Biochemist: The target is a bacterial 4Fe-4S dicluster domain-containing protein, with this sequence: MRKVLIAKYMSRCMGCMSCMFACARRVRKSLSVAKSAIRIKTKGGYSSGNMVADHCLGCEEPPCIPFCPEGALVKRKNGGIILKPDLCNGCKKCIEGCPVRAIFWDEEKKLPIFCIHCGNCVEFCPHKCLEIGEI

The starting minibinder is: QSYHEIYKEFFKEFKEQYLENGNLKKFVKYFAKEMGMEDDEEFLEVMEKFFKEVYELFKEDDFEIFFLN

Predicted complex (target, then binder):
């Protein structure tokens, strides 16, 4: 059983970006969207209702893991990946290993940024676009 | 003007003006008006909680703001 972030109701999204700021605050003590593991983007403008949330899907067999030459990415028990930062050499190869391009990069720390399925962003979406789901 | 730019201005203003001198509810109402969400009760509630937590970050010496992005 996997317990992962699901962007189930993105048609409700008005593009307020509070989920991104809540994520960056939680994972990096930052209000920079560049530090967020969830990225909201639009296909037709923020008023269009065509908002998309880019975040790690919590794959059962993460295709990004074999892209790491140092073994710094390991399988998370409940789906997705965990980083061992001591092993990361900063090569960014894991970014190319994600088929939905949901691994982002921390230019300050030289480490990848990806969703760890903590659910903090769910609490900061006023229109309930996001949930932690069991699959 | 994108919502990202609105947030950047209000995070700066929140620290400089509203934390030291203002009522959090009044600030959140003003912020919501600029977002076009003044009448959205769920947005107001979430933003009040959010900015209260941002206030606690401003107490930390190593806190980063937008301008490093």
């Amino acid at each position: 059983m996997r317990k992962v972030l699901i962007a189930k109701y993105m048609s409700r999204c008005m593009g307020c970006m509070s989920c991104m700021f809540a994520c960056a605050r939680r994972v990096r003590k930052s209000l920079s969207v560049a530090k967020s593991a969830i990225r909201i983007k639009t296909k037709g403008g923020y008023s269009s209702g065509n908002m998309v949330a880019d975040h790690c899907l919590g794959c059962e067999e993460p295709p990004c893991i074999p892209f790491c030459p140092e073994g710094a990415l390991v399988k998370r028990k409940n789906g997705g990946i965990i980083l061992k930062p001591d092993l990361c050499n900063g090569c960014k190869k894991c970014i190319e290993g994600c088929p939905v391009r949901a691994i982002f990069w921390d230019e300050e720390k030289k480490l990848p940024i990806f969703c760890i399925h903590c659910g903090n962003c769910v609490e900061f979406c006023p229109h309930k676009c996001l949930e932690i789901g069991e699959i | 003007q994108s919502y990202h730019e609105i947030y950047k201005e209000f995070f700066k203003e929140f620290k400089e003006q509203y934390l030291e001198n203002g009522n959090l509810k009044k600030f959140v109402k003003y912020f919501a008006k600029e977002m076009g969400m003044e009448d959205d009760e769920e947005f107001l509630e979430v933003m009040e909680k959010f900015f209260k937590e941002v206030y606690e970050l401003f107490k930390e010496d190593d806190f980063e703001i937008f301008f490093l992005n």

Structural biologist: All the structures and binding effects we discuss are computed predictions, not measurements.

Biochemist: What happens in the first step, p.Glu42Ile?

Structural biologist: Predicted affinity falls. Glu42, in the binder's third helix, forms a salt bridge with the target's Lys128, which an uncharged, branched isoleucine cannot do. The variant has no reliable docked structure, so blaming the missing charge is only an inference.

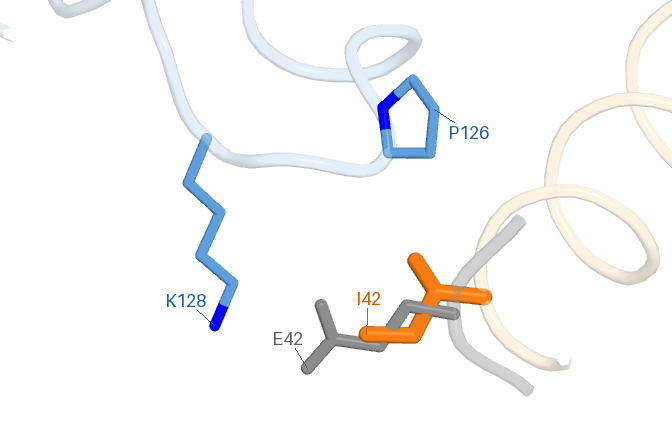
The p.Glu42Ile site near target Pro126 and Lys128, with the old side chain in gray, the new one in orange and target residues in blue. These views use one predicted model apiece and draw its polar contacts as dashes; the text counts only contacts that most of the models share.

Biochemist: And an aromatic ring at the same position, p.Phe being larger, in p.Glu42Phe?

Structural biologist: Again predicted affinity falls, and the binder's placement is uncertain. Both replacements remove the pairing with target Lys128 and add hydrophobic surface, which suggests that this position prefers a polar side chain. We keep Glu42.

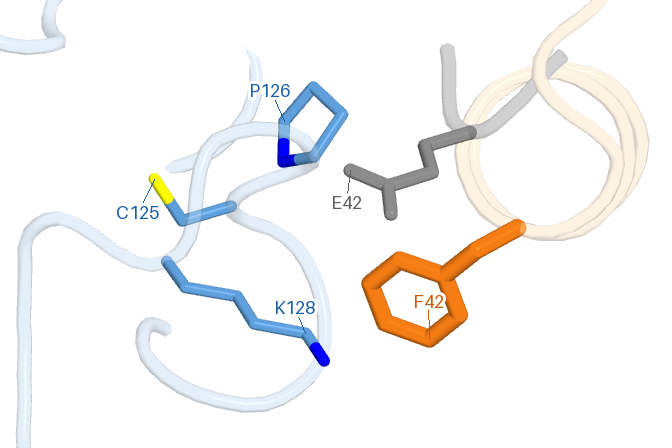
The p.Glu42Phe mutation with target Cys125, Pro126 and Lys128.

Biochemist: What does the charge reversal p.Glu53Lys do?

Structural biologist: It makes predicted affinity fall. Glu53, further along the third helix, lies against the target's Arg25 and Phe124 and forms a salt bridge with the arginine. No trustworthy arrangement emerges for the variant, but lysine would plausibly turn that attraction into repulsion.

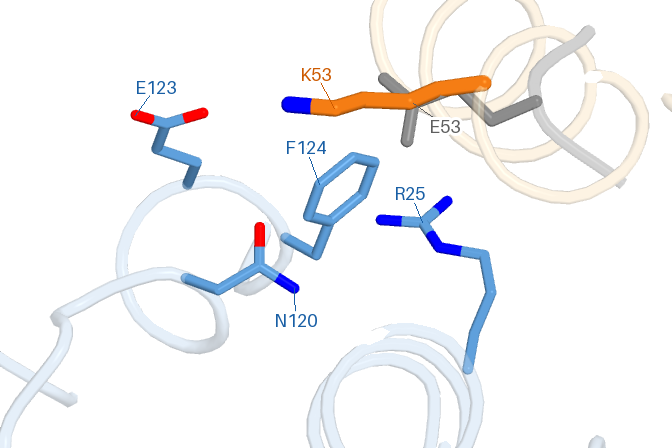
The p.Glu53Lys variant laid onto the parent's pose, with target Arg25, Asn120, Glu123 and Phe124.

Biochemist: How does p.Phe63Trp compare with the parent sequence?

Structural biologist: Predicted affinity is essentially unchanged. Phe63, in the loop following the third helix, rests on target Lys29 and Leu31, whereas the tryptophan makes no lasting contact. Elsewhere, binder Tyr3 gains packing with target Cys16, and binder Phe58 with target Arg25 and Lys29. Binder His4 leaves target Met17, and the salt bridges from binder Glu42 and Glu60 disappear. Gains and losses may cancel, and the parent sequence stays as it is.

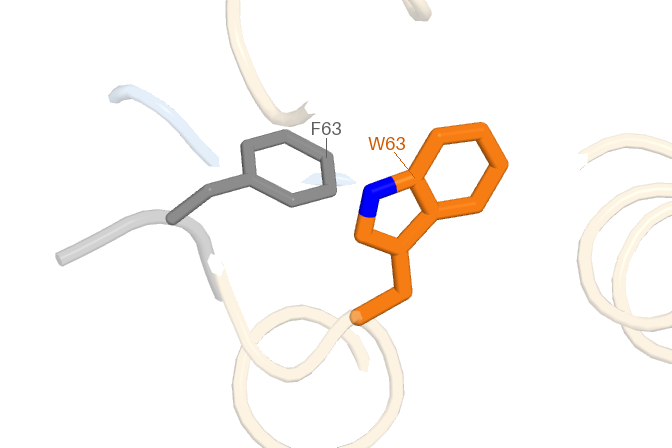
The p.Phe63Trp site, with the old binder laid onto the new pose and no target residue close enough to be drawn.

Biochemist: p.Val54Ile adds just one carbon. Does it matter?

Structural biologist: Yes, predicted affinity falls. Val54 in the third helix sits against the target's Leu31. Isoleucine is similarly hydrophobic, so the site may have little spare room, although the variant's docking is too uncertain to show a clash.

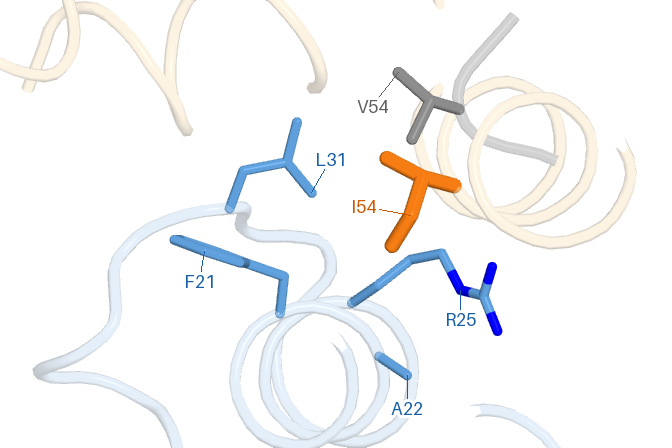
The p.Val54Ile variant laid onto the parent's pose, with target Phe21, Ala22, Arg25 and Leu31.

Biochemist: What about p.Met35Phe, in the second helix?

Structural biologist: That gives a fall in predicted affinity, with no well-defined complex. Binder Met35 touches target Cys16. Methionine can bend to fit its surroundings, and a rigid ring may be harder to accommodate, either against the target or within the binder itself.

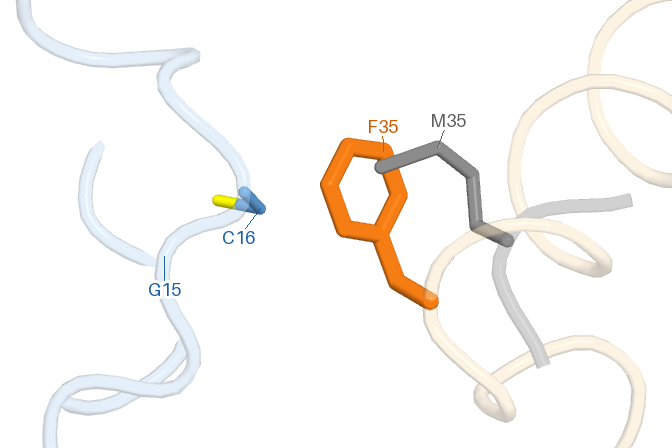
The p.Met35Phe variant laid onto the parent's pose, with target Gly15 and Cys16.

Biochemist: Where does p.Met47Gln take us?

Structural biologist: Predicted affinity rises. Met47, in the third helix, only grazes the target's Ser18, while glutamine, of similar length, hydrogen-bonds to it. Giving that serine a polar partner is the likely benefit. Binder Tyr7 also gains a hydrogen bond to Ser18, and binder Tyr3 and Met37 gain contact with target Cys16.

Meanwhile binder His4 loses target Val33, and the salt bridges from binder Glu42 to target Lys128 and from binder Glu60 to target Lys29 drop out. Neither bridge seems indispensable, so the earlier results at position 42 may involve more than a lost charge pair. Gln47 enters the parent sequence.

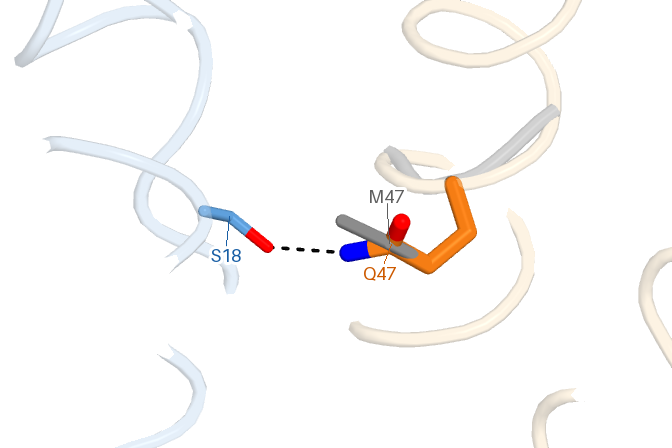
The p.Met47Gln mutation with target Ser18.

Biochemist: On that background, what is the effect of p.His4Glu?

Structural biologist: Predicted affinity rises, and Glu4 is carried forward. This first-helix position lies against target Met17 both before and after the mutation, so the contacts don't explain the gain. Glutamate generally suits the start of a helix, where its charge complements the helix dipole, but that is a conjecture here.

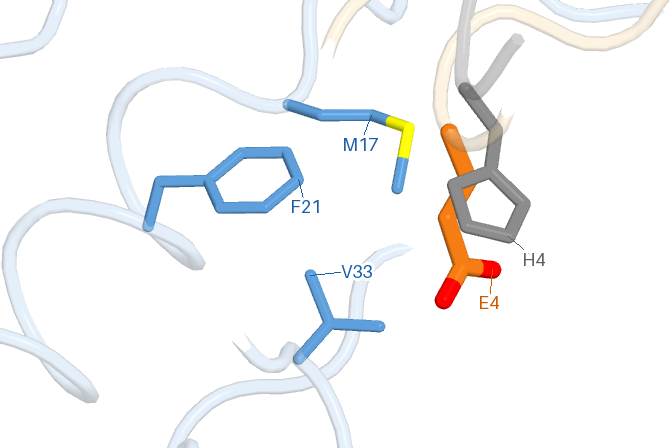
The p.His4Glu mutation with target Met17, Phe21 and Val33.

Biochemist: Staying in the first helix, how does p.Phe11Trp fare?

Structural biologist: Predicted affinity falls sharply. Binder Phe11 fits against target Phe21 and Leu31, a hydrophobic patch well suited to a phenyl ring. With tryptophan there is no dependable binding arrangement, perhaps because its double ring is too large for the space.

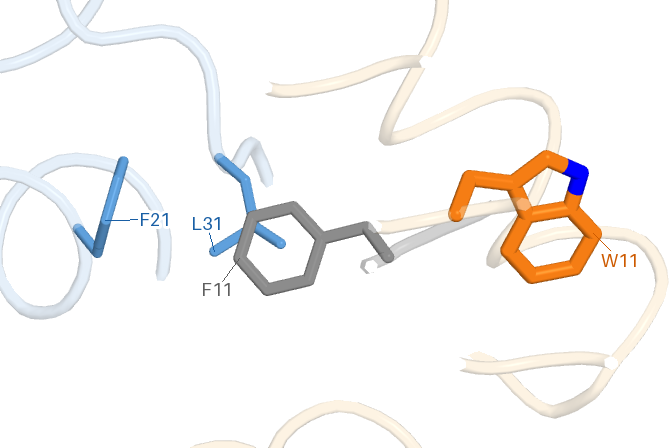
The p.Phe11Trp mutation with target Phe21 and Leu31.

Biochemist: And p.Asp61Thr, in the loop after the third helix?

Structural biologist: There is a large fall in predicted affinity. In the current parent sequence, Asp61 forms a salt bridge with target Lys29, while threonine holds no consistent contact with the target. The short, neutral side chain probably gives up a charge pairing that helps secure this loop.

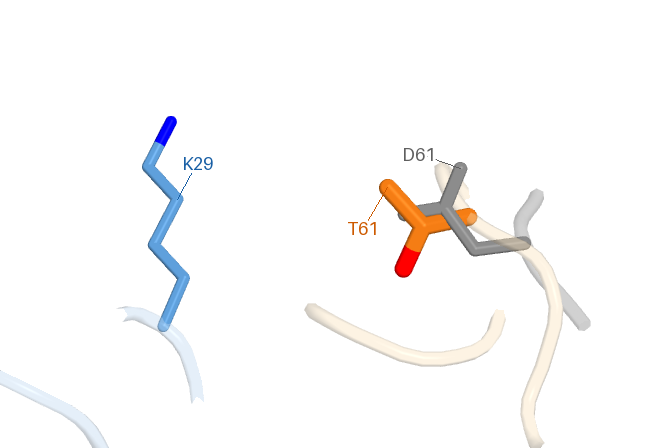
The p.Asp61Thr mutation with target Lys29.

Biochemist: What comes of exchanging one polar ring for another, with p.Tyr7His?

Structural biologist: Predicted affinity falls steeply. Tyr7 does two jobs from the first helix, hydrogen-bonding to the backbone of target Cys16 and leaning on target Phe21. Histidine is shorter and may be unable to do both, though the variant cannot be positioned well enough to tell.

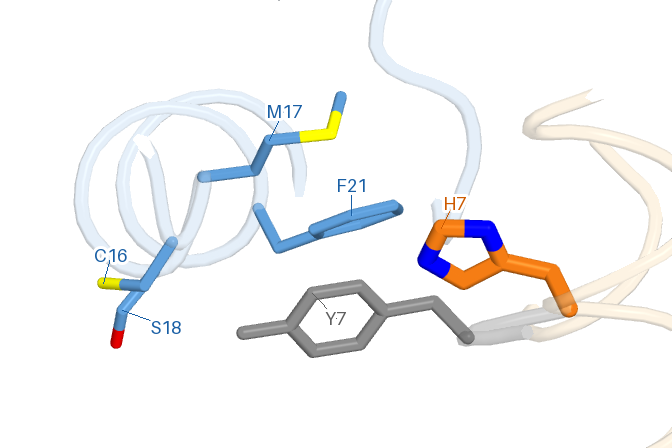
The p.Tyr7His variant laid onto the parent's pose, with target Cys16, Met17, Ser18 and Phe21.

Biochemist: What does the step to p.Phe43Leu show?

Structural biologist: A severe fall in predicted affinity. Phe43, early in the third helix, touches both Cys16 and Pro126 of the target, and flat aromatic rings often pack well against proline. The leucine variant has no convincing docked form. I infer that hydrophobicity alone is insufficient and that the ring's size or shape matters.

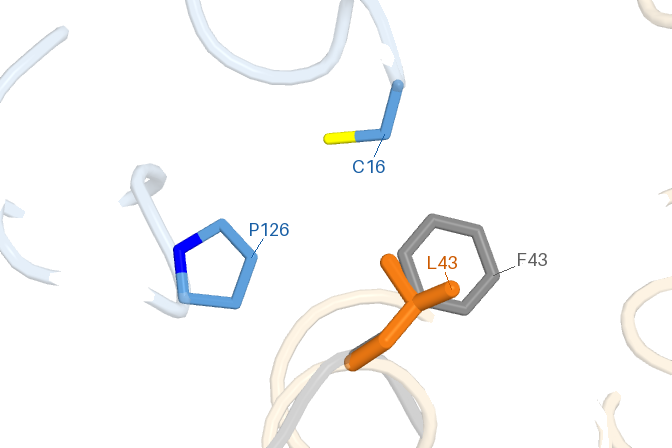
The p.Phe43Leu mutation with target Cys16 and Pro126.

Biochemist: How about p.Met37Tyr, between the second and third helices?

Structural biologist: Here predicted affinity falls. Binder Met37 nestles against target Met14 and Cys16. Tyrosine keeps the Met14 contact and adds a hydrogen bond to its backbone, and binder Phe43 now reaches Met14 too, but position 37 no longer touches Cys16. That packing may be worth more than the additions, since a new hydrogen bond must also repay the cost of displacing water.

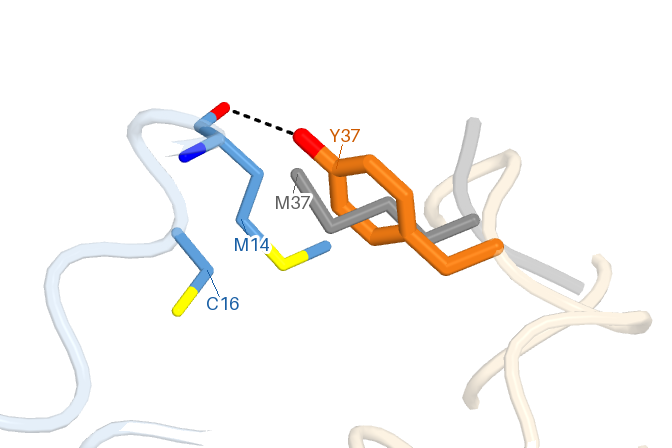
The p.Met37Tyr mutation with target Met14 and Cys16.

Biochemist: What is the result of p.Lys49Tyr?

Structural biologist: Predicted affinity falls a long way, and the docking becomes unreliable. From the third helix, Lys49 forms a salt bridge with target Glu123 while lying against target Phe124. Lysine offers a charged tip on a flexible hydrocarbon stem, and tyrosine presumably cannot match that combination.

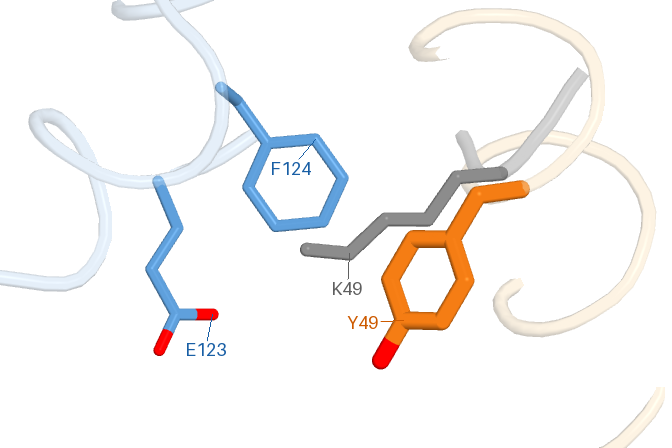
The p.Lys49Tyr variant laid onto the parent's pose, with target Glu123 and Phe124.

Biochemist: And introducing a lysine, with p.Leu57Lys?

Structural biologist: The fall in predicted affinity is large. Leu57, late in the third helix, rests against the target's Arg25. The variant's position is unresolved, but it would replace a nonpolar contact with a positive charge beside another positive charge. That agrees with the likely repulsion at binder position 53.

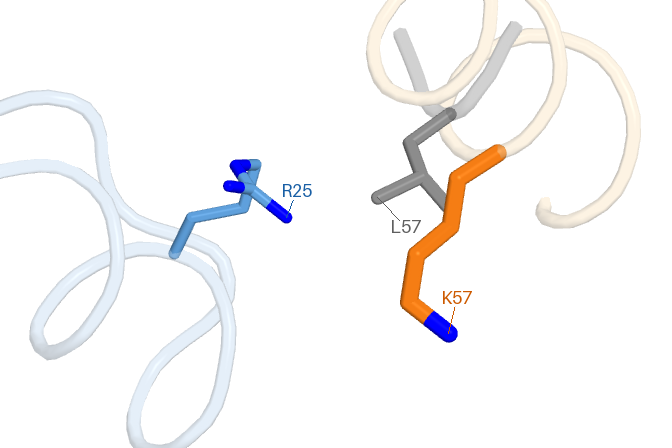
The p.Leu57Lys variant laid onto the parent's pose, with target Arg25.

Biochemist: Near the binder's C-terminus, what does p.Phe66Gln do?

Structural biologist: Predicted affinity rises, so Gln66 joins the parent sequence. Phe66 lies against target Lys29 and Leu31, with its backbone hydrogen-bonded to target Ser30 and Leu31. Glutamine only brushes target Leu31, Ser32 and Glu108, while binder Leu57 picks up contact with target Lys29. With so much contact surrendered, the gain has no clear explanation. A polar tail may simply let the rest of the binder settle better.

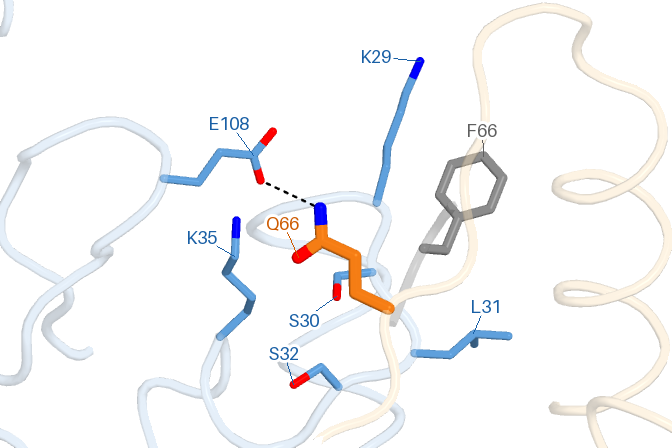
The p.Phe66Gln mutation with target Lys29, Ser30, Leu31, Ser32, Lys35 and Glu108.

Biochemist: Back in the third helix, what happens with p.Phe50Met?

Structural biologist: It brings a rise in predicted affinity, and we keep it. Phe50 contacts target Phe21, Ala22 and Phe124. Methionine retains Phe124 and trades the others for target Arg25, while binder Glu53 loses its packing against that arginine. A flexible hydrophobic chain may fit between Arg25 and Phe124 more comfortably than a ring does.

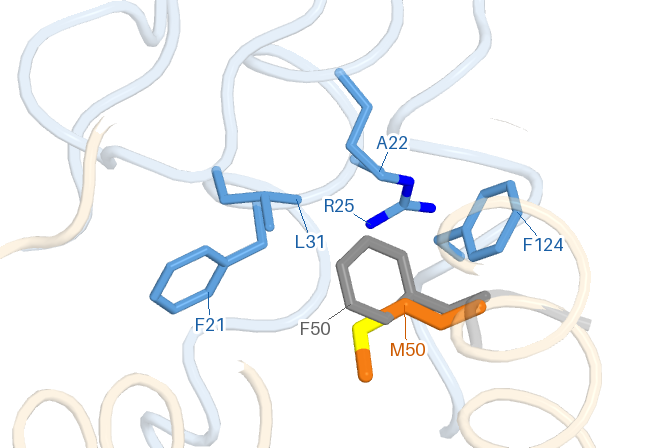
The p.Phe50Met mutation with target Phe21, Ala22, Arg25, Leu31 and Phe124.

Biochemist: Which design comes out best overall?

Structural biologist: The one carrying p.His4Glu/p.Met47Gln/p.Phe50Met/p.Phe66Gln. Its predicted affinity rises far above that of the starting design, and its interface is modelled with confidence. In this complex, binder Gln66 hydrogen-bonds to target Glu108, and binder Lys49 hydrogen-bonds to the backbone of target Glu123.

Its sequence is: QSYEEIYKEFFKEFKEQYLENGNLKKFVKYFAKEMGMEDDEEFLEVQEKMFKEVYELFKEDDFEIQFLN

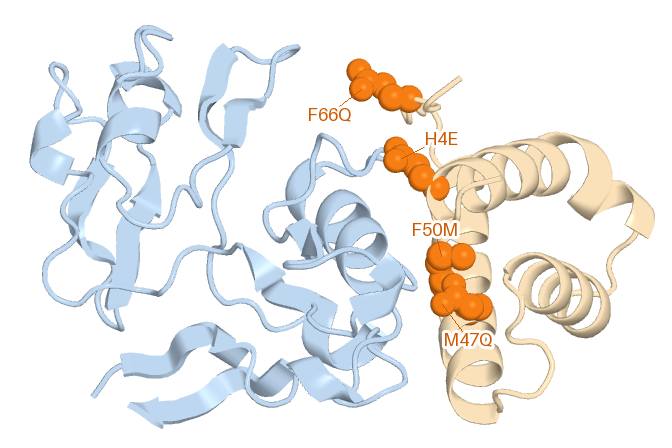
The whole final complex, with the target in pale blue, the binder in pale orange and side chains that differ from the start as orange spheres.

Biochemist: So what does this target want from a binder?

Structural biologist: The predictions favor closely fitted hydrophobic contacts from the binder's first and third helices. Tyr7 supplies a ring for target Phe21 and a hydrogen bond to the target's Cys16 backbone. Phe11 covers target Phe21 and Leu31, and Phe43 spans target Cys16 and Pro126. Around these, the binder does best with flexible methionines at 37 and 50, a compact valine at 54 and a nonpolar leucine at 57.

They also favor well-placed polar groups on the binder: glutamine at 47 for target Ser18, glutamate at 53 for target Arg25, and lysine at 49 for target Glu123 and Phe124. Target Lys29 appears to want an acidic loop partner, supplied by binder Asp61 earlier and Glu60 in the final complex. Glutamate at binder position 4 and glutamine at 66 are preferred for less obvious reasons.

The predictions argue against positive charge facing target Arg25, and against removing the binder's charge at 42, 49 or 61. They also disfavor bulkier side chains at binder positions 11, 35, 37 and 54, and smaller replacements for the rings at 7 and 43.